Shaping a nanobody to an MbtH-like protein

A surface that mixes exposed hydrophobic groups with charges of both signs is a demanding site, because a binder must cover the former without burying the latter unpaired. The MbtH-like domain-containing protein from Streptomyces presented such a patch, built mostly of strands and loops. All structures and binding outcomes described here were computed, and none was measured.

The target sequence: MKCSARLTNSFAGEWELYVVTDGTSLDWPEHSFERTAPVPTLQERADALALLGYSVADEVAWEWQEIPSGVMDRVELLASVNVQPMGGAA

The starting nanobody, numbered sequentially rather than by an antibody scheme: QVQLQESGGGLVQAGGSLRLSCAASGNISSIEWEGWYRQAPGKEREFVAAIDHKGRTRYADSVKGRFTISRDNAKNTVYLQMNSLKPEDTAVYYCASDWLEYWGQGTQVTVSS

Folding the sequences together gives this model.
Amino acid sequence: MKCSARLTNSFAGEWELYVVTDGTSLDWPEHSFERTAPVPTLQERADALALLGYSVADEVAWEWQEIPSGVMDRVELLASVNVQPMGGAA
Amino acid sequence: QVQLQESGGGLVQAGGSLRLSCAASGNISSIEWEGWYRQAPGKEREFVAAIDHKGRTRYADSVKGRFTISRDNAKNTVYLQMNSLKPEDTAVYYCASDWLEYWGQGTQVTVSS
């Protein structure tokens, strides 16, 4: 079963990662990096996903887009990647 | 496909209140991001308010303290409570979801002085 992870700084510039699952958005696993910079590294993202019980699927490239929010003093971004539950998470 | 339907617009006196609703339907399990934008005649569409998947909110400076965005997940509906309305708030209000991929048709808000 494929799930998707999101990495974004759209709230107050702080970097956060969450996993979109079948449940309501209130139940989605999430991790805050508690910083506005630098952007989390690939290793930091992988470590956060592992804490949430997920790993990046066969696709290793995060897809980035800019969020057109009208905020002029920072760049707000959204990145996405396919993830899967870790096999040992049962 | 996600469909958005705005409602609740109308004519109101300055200082009054309105509540806009944005009901989402279609192939949805949850909405990641919903926002309200508005466009006055002769002006560009501008950001008003947004709510994220955790229920956190953000507002344009021109509406802070007067407008409140909220979400009812059971109804897949987002609300914009507009208090202390001013003639400058007159515009067509649009809701948008899923990082601005889906938009409603808009609802007119007119604030008379």
């Amino acid at each position: 079963m494929k799930c998707s992870a999101r990495l974004t700084n759209s709230f107050a510039g702080e970097w956060e990662l969450y996993v979109v699952t079948d449940g309501t958005s209130l139940d989605w696993p999430e991790h805050s990096f508690e910083r506005t910079a630098p952007v989390p590294t690939l290793q930091e993202r992988a470590d956060a996903l592992a804490l949430l019980g997920y790993s990046v699927a066969d696709e290793v490239a995060w897809e980035w887009q800019e969020i057109p929010s009208g905020v002029m003093d920072r760049v707000e971004l959204l990145a996405s990647v396919n993830v899967q539950p870790m096999g040992g998470a049962a | 496909q996600v469909q958005l339907q705005e409602s609740g617009g109308g004519l109101v006196q300055a200082g009054g209140s309105l509540r806009l609703s944005c009901a989402a339907s279609g192939n949805i399990s949850s909405i990641e991001w919903e926002g309200w934008y508005r466009q006055a005649p002769g002006k560009e569409r501008e950001f008003v308010a947004a709510i994220d998947h955790k229920g956190r909110t953000r507002y344009a400076d021109s509406v802070k303290g007067r407008f409140t965005i909220s979400r009812d997940n059971a109804k897949n509906t987002v609300y914009l409570q507009m208090n202390s309305l001013k003639p400058e708030d007159t515009a067509v209000y649009y809701c948008a979801s899923d990082w601005l991929e889906y938009w409603g048709q808009g609802t007119q808000v007119t604030v008379s002085s």

In the starting model, the binder's Glu32 in CDR1 formed a salt bridge with target Arg6. In CDR2, His53 lay against target Tyr18 and Trp28, while Lys54, Arg56 and Arg58 paired with target Glu30, Glu16 and Glu76, respectively. Trp99 and Leu100 in CDR3 covered a patch including target Ile67, Pro68 and Leu78. Each candidate carried mutations in the template, the best binder so far, and was compared with it.

Ser30→Thr + Arg56→Trp + Thr57→Ser scored below the template. No reliable binding mode emerged, so only the old contacts offer clues. Ser30 had hydrogen-bonded to the backbone of target Ser25, and Arg56 had lain on target Phe11. Tryptophan might cover that ring, but could not replace the salt bridge to target Glu16.

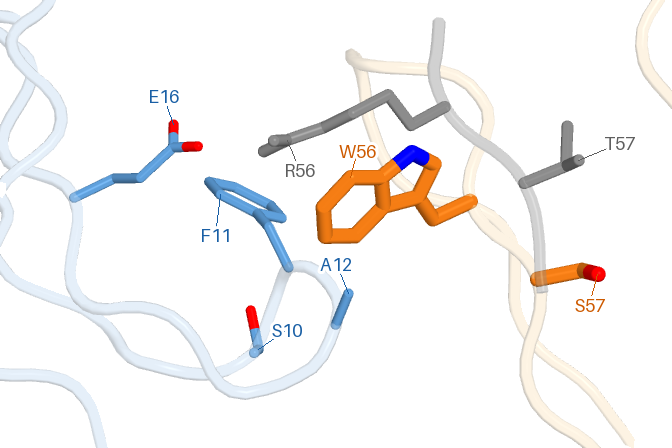
Arg56→Trp and Thr57→Ser near target Phe11 and Glu16, with old side chains in gray, new ones in orange and target residues in blue. Only one of the repeated predictions is pictured each time, with dashes for its possible hydrogen bonds; the description keeps to bonds found in a majority of the models.

Lys54→Asn + Thr57→Leu was predicted to destabilize the complex greatly, and its placement was uncertain. Thr57 had only grazed target Phe11, whereas Lys54 had paired with target Glu30. Losing that charge is a plausible cause, though the two mutations were not separated.

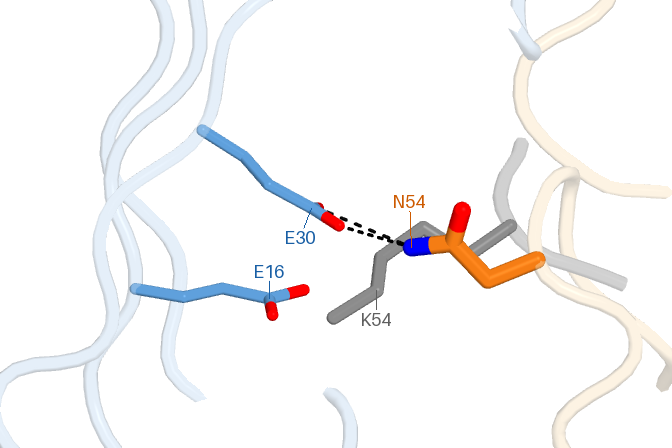
Lys54→Asn with target Glu16 and Glu30.

Ser30→Ala + Arg58→Glu + Trp99→Tyr scored below the template, again without a dependable model. The candidate removed a hydroxyl near target Ser25, reversed a charge near target Glu76 and Arg74, and shrank the ring on target Ile67 and Leu78. Any of these could have mattered.

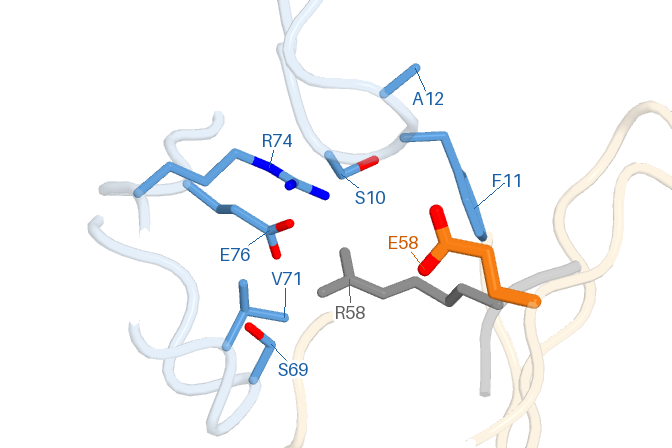
Arg58→Glu near target Ser10, Arg74 and Glu76.

Asp52→Gly + Thr57→Lys was predicted to destabilize the complex and could not be placed with confidence. Both original CDR2 residues had merely brushed target Phe11, so contacts explain little. Glycine may have loosened the loop.

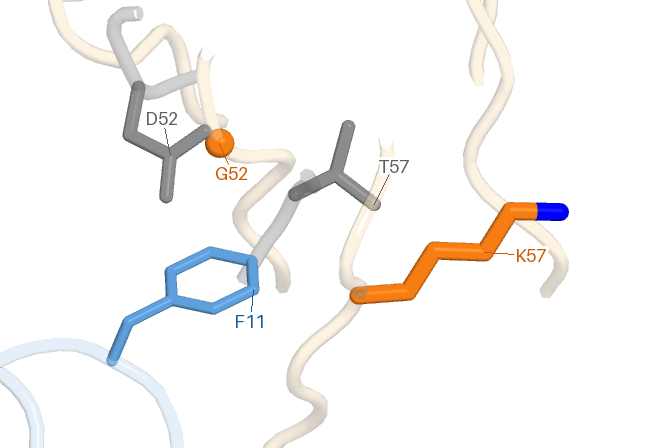
Asp52→Gly and Thr57→Lys beside target Phe11.

Ile31→Asn scored above the template and replaced it. Isoleucine had scarcely reached target Ser25, and asparagine made no lasting contact. Elsewhere, the binder's framework Tyr37 settled on target Pro68, and its Trp99 reached target Thr8. The benefit was presumably indirect, perhaps a change in how CDR1 sat.

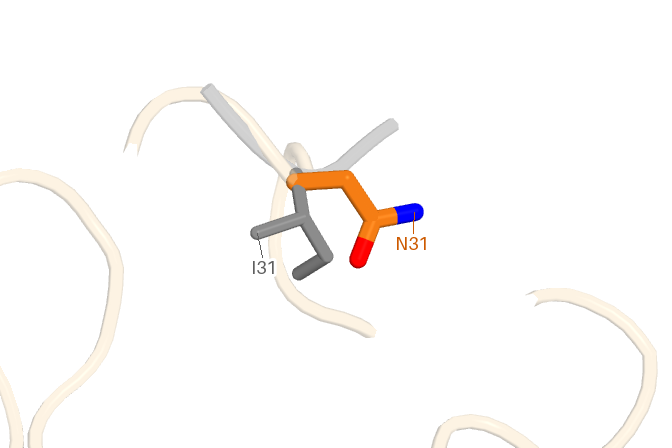
Ile31→Asn, with no target residue near enough to be drawn.

With Asp52→Asn + Leu100→Gln, the candidate scored far below the template and had no trustworthy orientation. Leu100 had rested on target Pro68, a nonpolar ring less suited to an amide. Neutralizing Asp52 may also have contributed, despite its marginal contact.

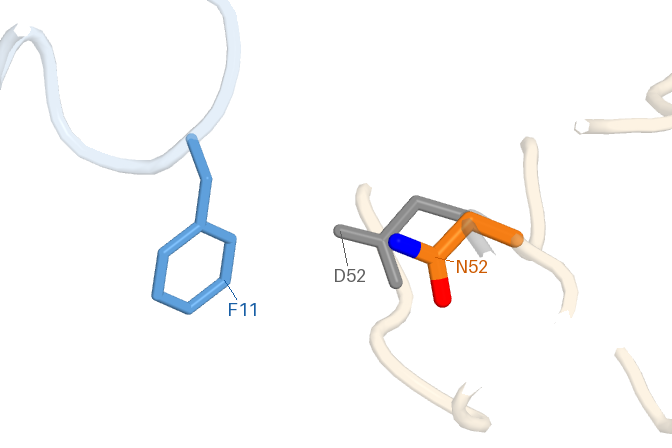
Asp52→Asn near target Phe11, with the variant superimposed on the earlier design's pose.

Trp99→Tyr alone was predicted to destabilize the complex. Tyrosine kept the hydrogen bond that tryptophan now made to target Tyr18, along with the packing on target Ile67 and Leu78, but lost target Thr8 and Ser10. A new backbone hydrogen bond from the binder's Asn31 to target Ser25 evidently did not compensate.

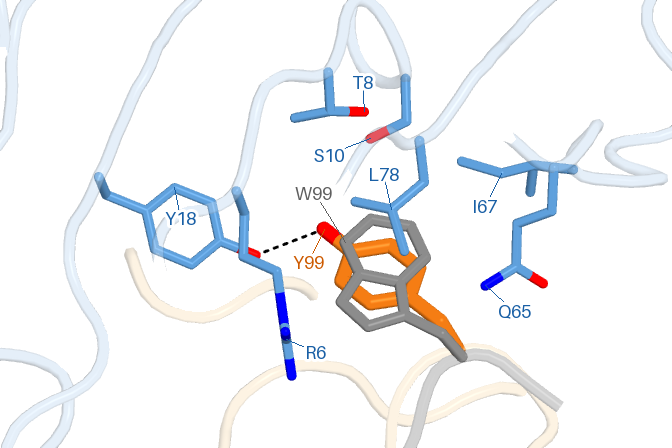
Trp99→Tyr among target Thr8, Ser10, Tyr18, Ile67 and Leu78.

Trp99→Phe likewise scored below the template. Phenylalanine held only target Ile67 and Leu78 and could offer no hydrogen bond. Since both single rings lost the same packing, the breadth of tryptophan's fused rings probably mattered here.

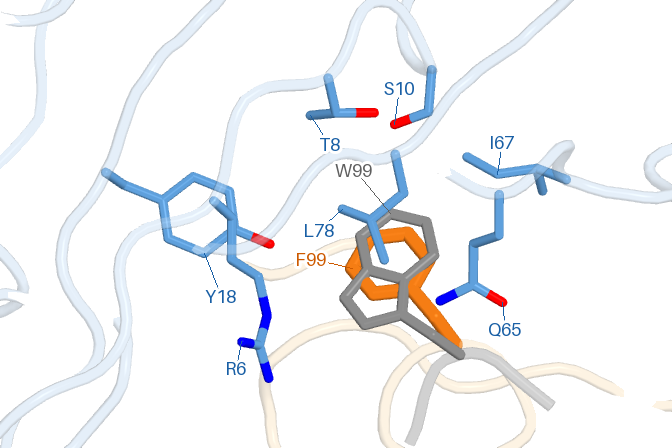
Trp99→Phe among target Thr8, Ser10, Tyr18, Ile67 and Leu78.

A large destabilization was predicted for Asp52→Leu + His53→Leu + Trp99→Ser, which yielded no credible complex. His53 had lain against target Tyr18 and Trp28, and serine could cover little of the area under Trp99. Removing aromatic rings from two loops at once likely cost too much.

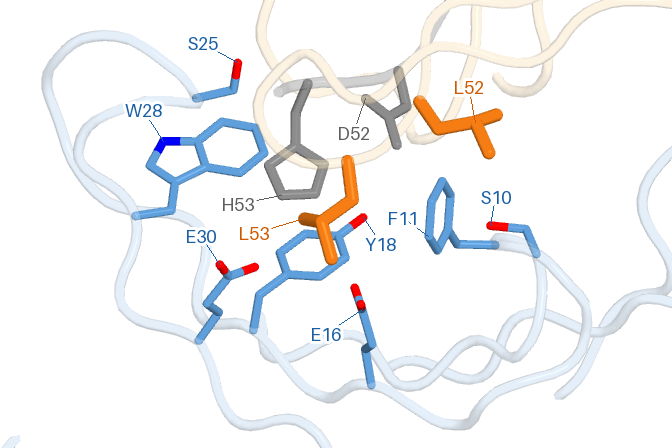
His53→Leu and Asp52→Leu near target Phe11, Tyr18 and Trp28.

Ile28→Ala + Glu32→Asp was predicted to stabilize the complex, and both mutations entered the template. Binder position 28 made no persistent contact before or after. Asp32 retained the salt bridge to target Arg6 and added a hydrogen bond to target Tyr18. The binder's Asp98 now also paired with target Arg6, while its Trp33 reached target Ser69 and its Leu100 reached target Ile67. The shorter acid may have allowed a closer fit, although it was never tested alone.

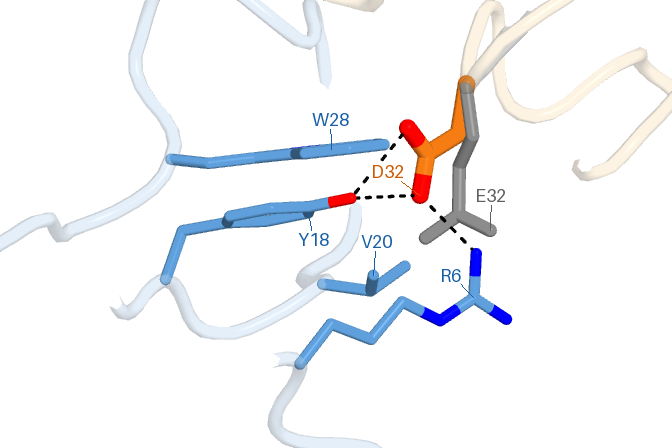
Glu32→Asp with target Arg6, Tyr18 and Trp28.

Ser30→Gly + Arg56→Leu + Leu100→Pro scored far below this template, with no well-defined arrangement. It removed side chains that had met target Trp28, Glu16 and the Ile67–Pro68 pair, respectively. Glycine and proline could also have disturbed the loop backbones.

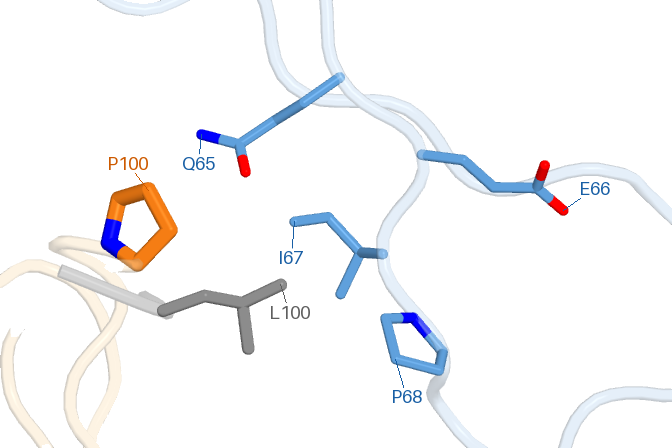
Leu100→Pro near target Ile67 and Pro68, with the variant superimposed on the earlier design's pose.

Trp33→Tyr + Ile51→Met + Arg58→Glu scored above the template, and all three were carried forward. Tyr33 kept target Ile67 but exchanged target Ser10 and Ser69 for Phe11, which Met51 only skimmed. Arg58 had paired with target Glu76 while lying close to target Arg74. Glu58 reversed the arrangement, pairing with Arg74 and accepting Glu76 as a like-charged neighbor. It also packed on target Phe11 and hydrogen-bonded to its backbone.

The binder's Ala50 joined this cluster, while its Tyr37 lost a hydrogen bond, and its Leu100 a packing contact, to target Pro68. Better enclosure of target Phe11 may explain the gain. Arg58→Glu had also appeared in an unsuccessful candidate, a reminder that a combined result does not establish the worth of each mutation.

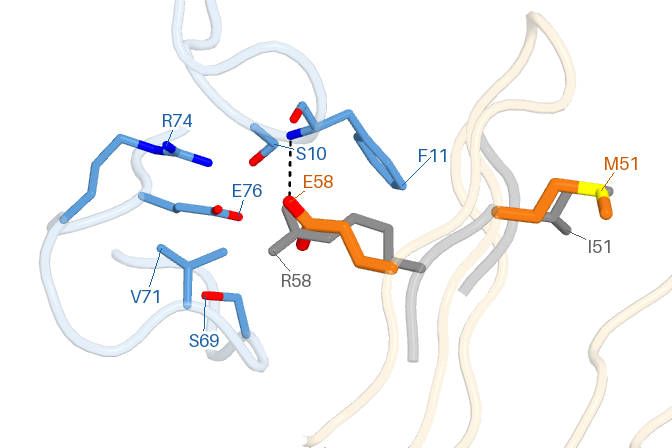
Arg58→Glu and Ile51→Met near target Phe11, Arg74 and Glu76.

On this template, Trp99→Tyr was again predicted to destabilize the complex. Tyrosine preserved the contacts with target Tyr18, Ile67 and Leu78 but gave up target Arg6, Thr8 and Ser10. The apparent need for the larger ring had survived the changes around it.

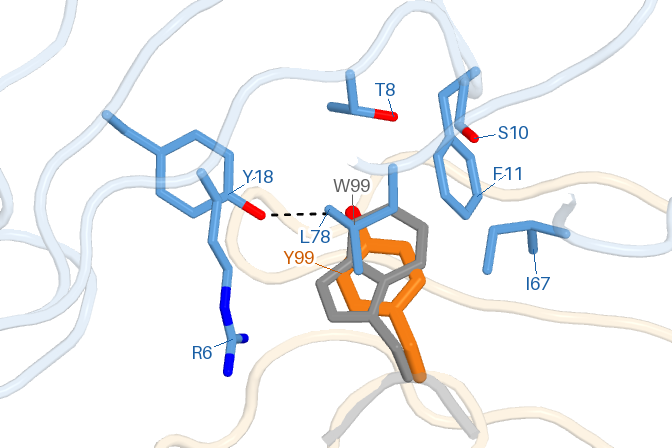
Trp99→Tyr among target Arg6, Thr8, Ser10, Tyr18, Ile67 and Leu78.

Asp32→Gly + Asp98→Asn + Leu100→Met scored far below the template. Both salt bridges to target Arg6 vanished, as did the hydrogen bond from position 32 to target Tyr18. Met100 covered target Ile67 and Pro68, and other contacts shifted, including a new salt bridge from the binder's Lys54 to target Glu16. These gains seemingly could not offset stripping the arginine of both acidic partners.

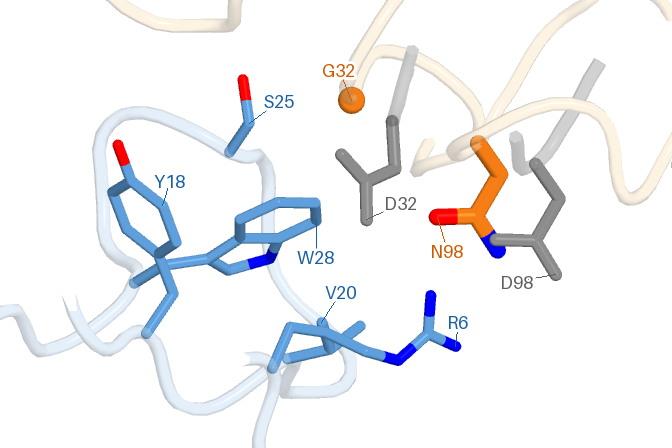
Asp32→Gly and Asp98→Asn near target Arg6, Tyr18 and Trp28.

His53→Thr + Trp99→Leu + Leu100→His was predicted to destabilize the complex severely and left its geometry unresolved. Two aromatic residues bordering target Tyr18 became smaller, and a polar ring replaced the leucine on target Ile67. Lost packing is a reasonable explanation, but cannot be assigned to one position.

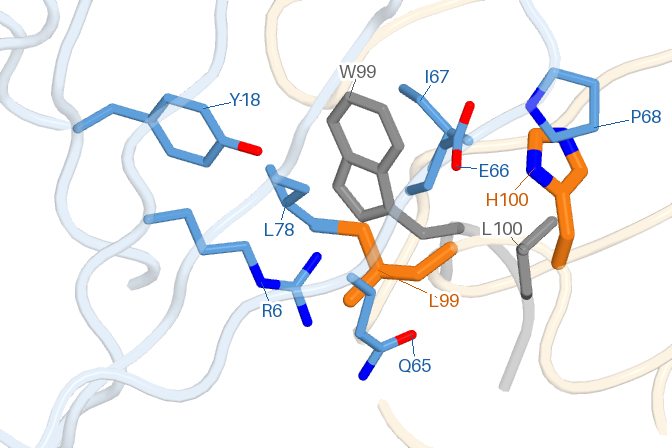
Trp99→Leu and Leu100→His near target Tyr18, Ile67 and Leu78.

Tyr33→Arg + Glu58→Ile + Asp98→Tyr scored below the template. Arg33 hydrogen-bonded to target Ser10 instead of packing on Phe11 and Ile67. Ile58 made only glancing contacts, forfeiting target Arg74 and Phe11, and Tyr98 lay on target Arg6 without balancing its charge. The binder's Ala50 and Tyr37 also lost their packing. Uncovering target Phe11 and breaking two salt bridges probably both contributed.

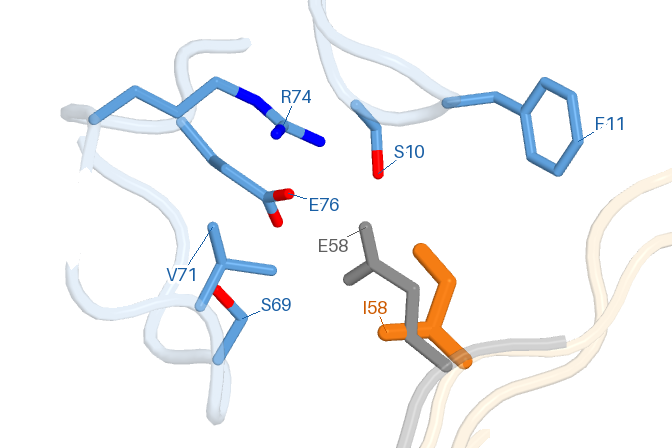
Glu58→Ile near target Phe11, Arg74 and Glu76.

The best design therefore carried Ile28→Ala + Ile31→Asn + Glu32→Asp + Trp33→Tyr + Ile51→Met + Arg58→Glu. It scored far above the starting nanobody, with a confidently predicted interface.

Its sequence: QVQLQESGGGLVQAGGSLRLSCAASGNASSNDYEGWYRQAPGKEREFVAAMDHKGRTEYADSVKGRFTISRDNAKNTVYLQMNSLKPEDTAVYYCASDWLEYWGQGTQVTVSS

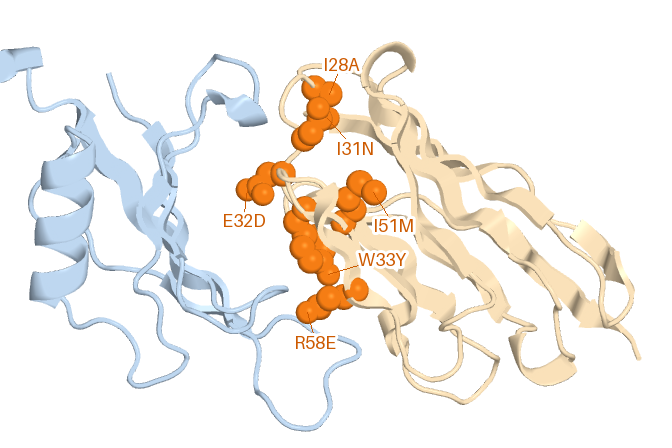
The final complex, with the target in pale blue, the binder in pale orange and the side chains that differ from the start as orange spheres.

The predictions favored a binder with tryptophan at position 99, spanning the target from Arg6 to Leu78 and hydrogen-bonding to Tyr18. This was the best-isolated preference. Evidence from combined mutations favored acids at 32 and 98 for target Arg6, histidine at 53 against target Tyr18 and Trp28, and a nonpolar side chain at 100 on target Ile67. It also supported Tyr33 and Glu58 around target Phe11, with Glu58 pairing with target Arg74, and positive charges at 54 and 56 for target Glu30 and Glu16. At binder position 31, away from the contacts, asparagine was preferred to isoleucine. The changes to avoid, by these predictions, were shrinking Trp99, leaving target Arg6 unpaired, uncovering target Phe11 and removing the positive charges at 54 and 56.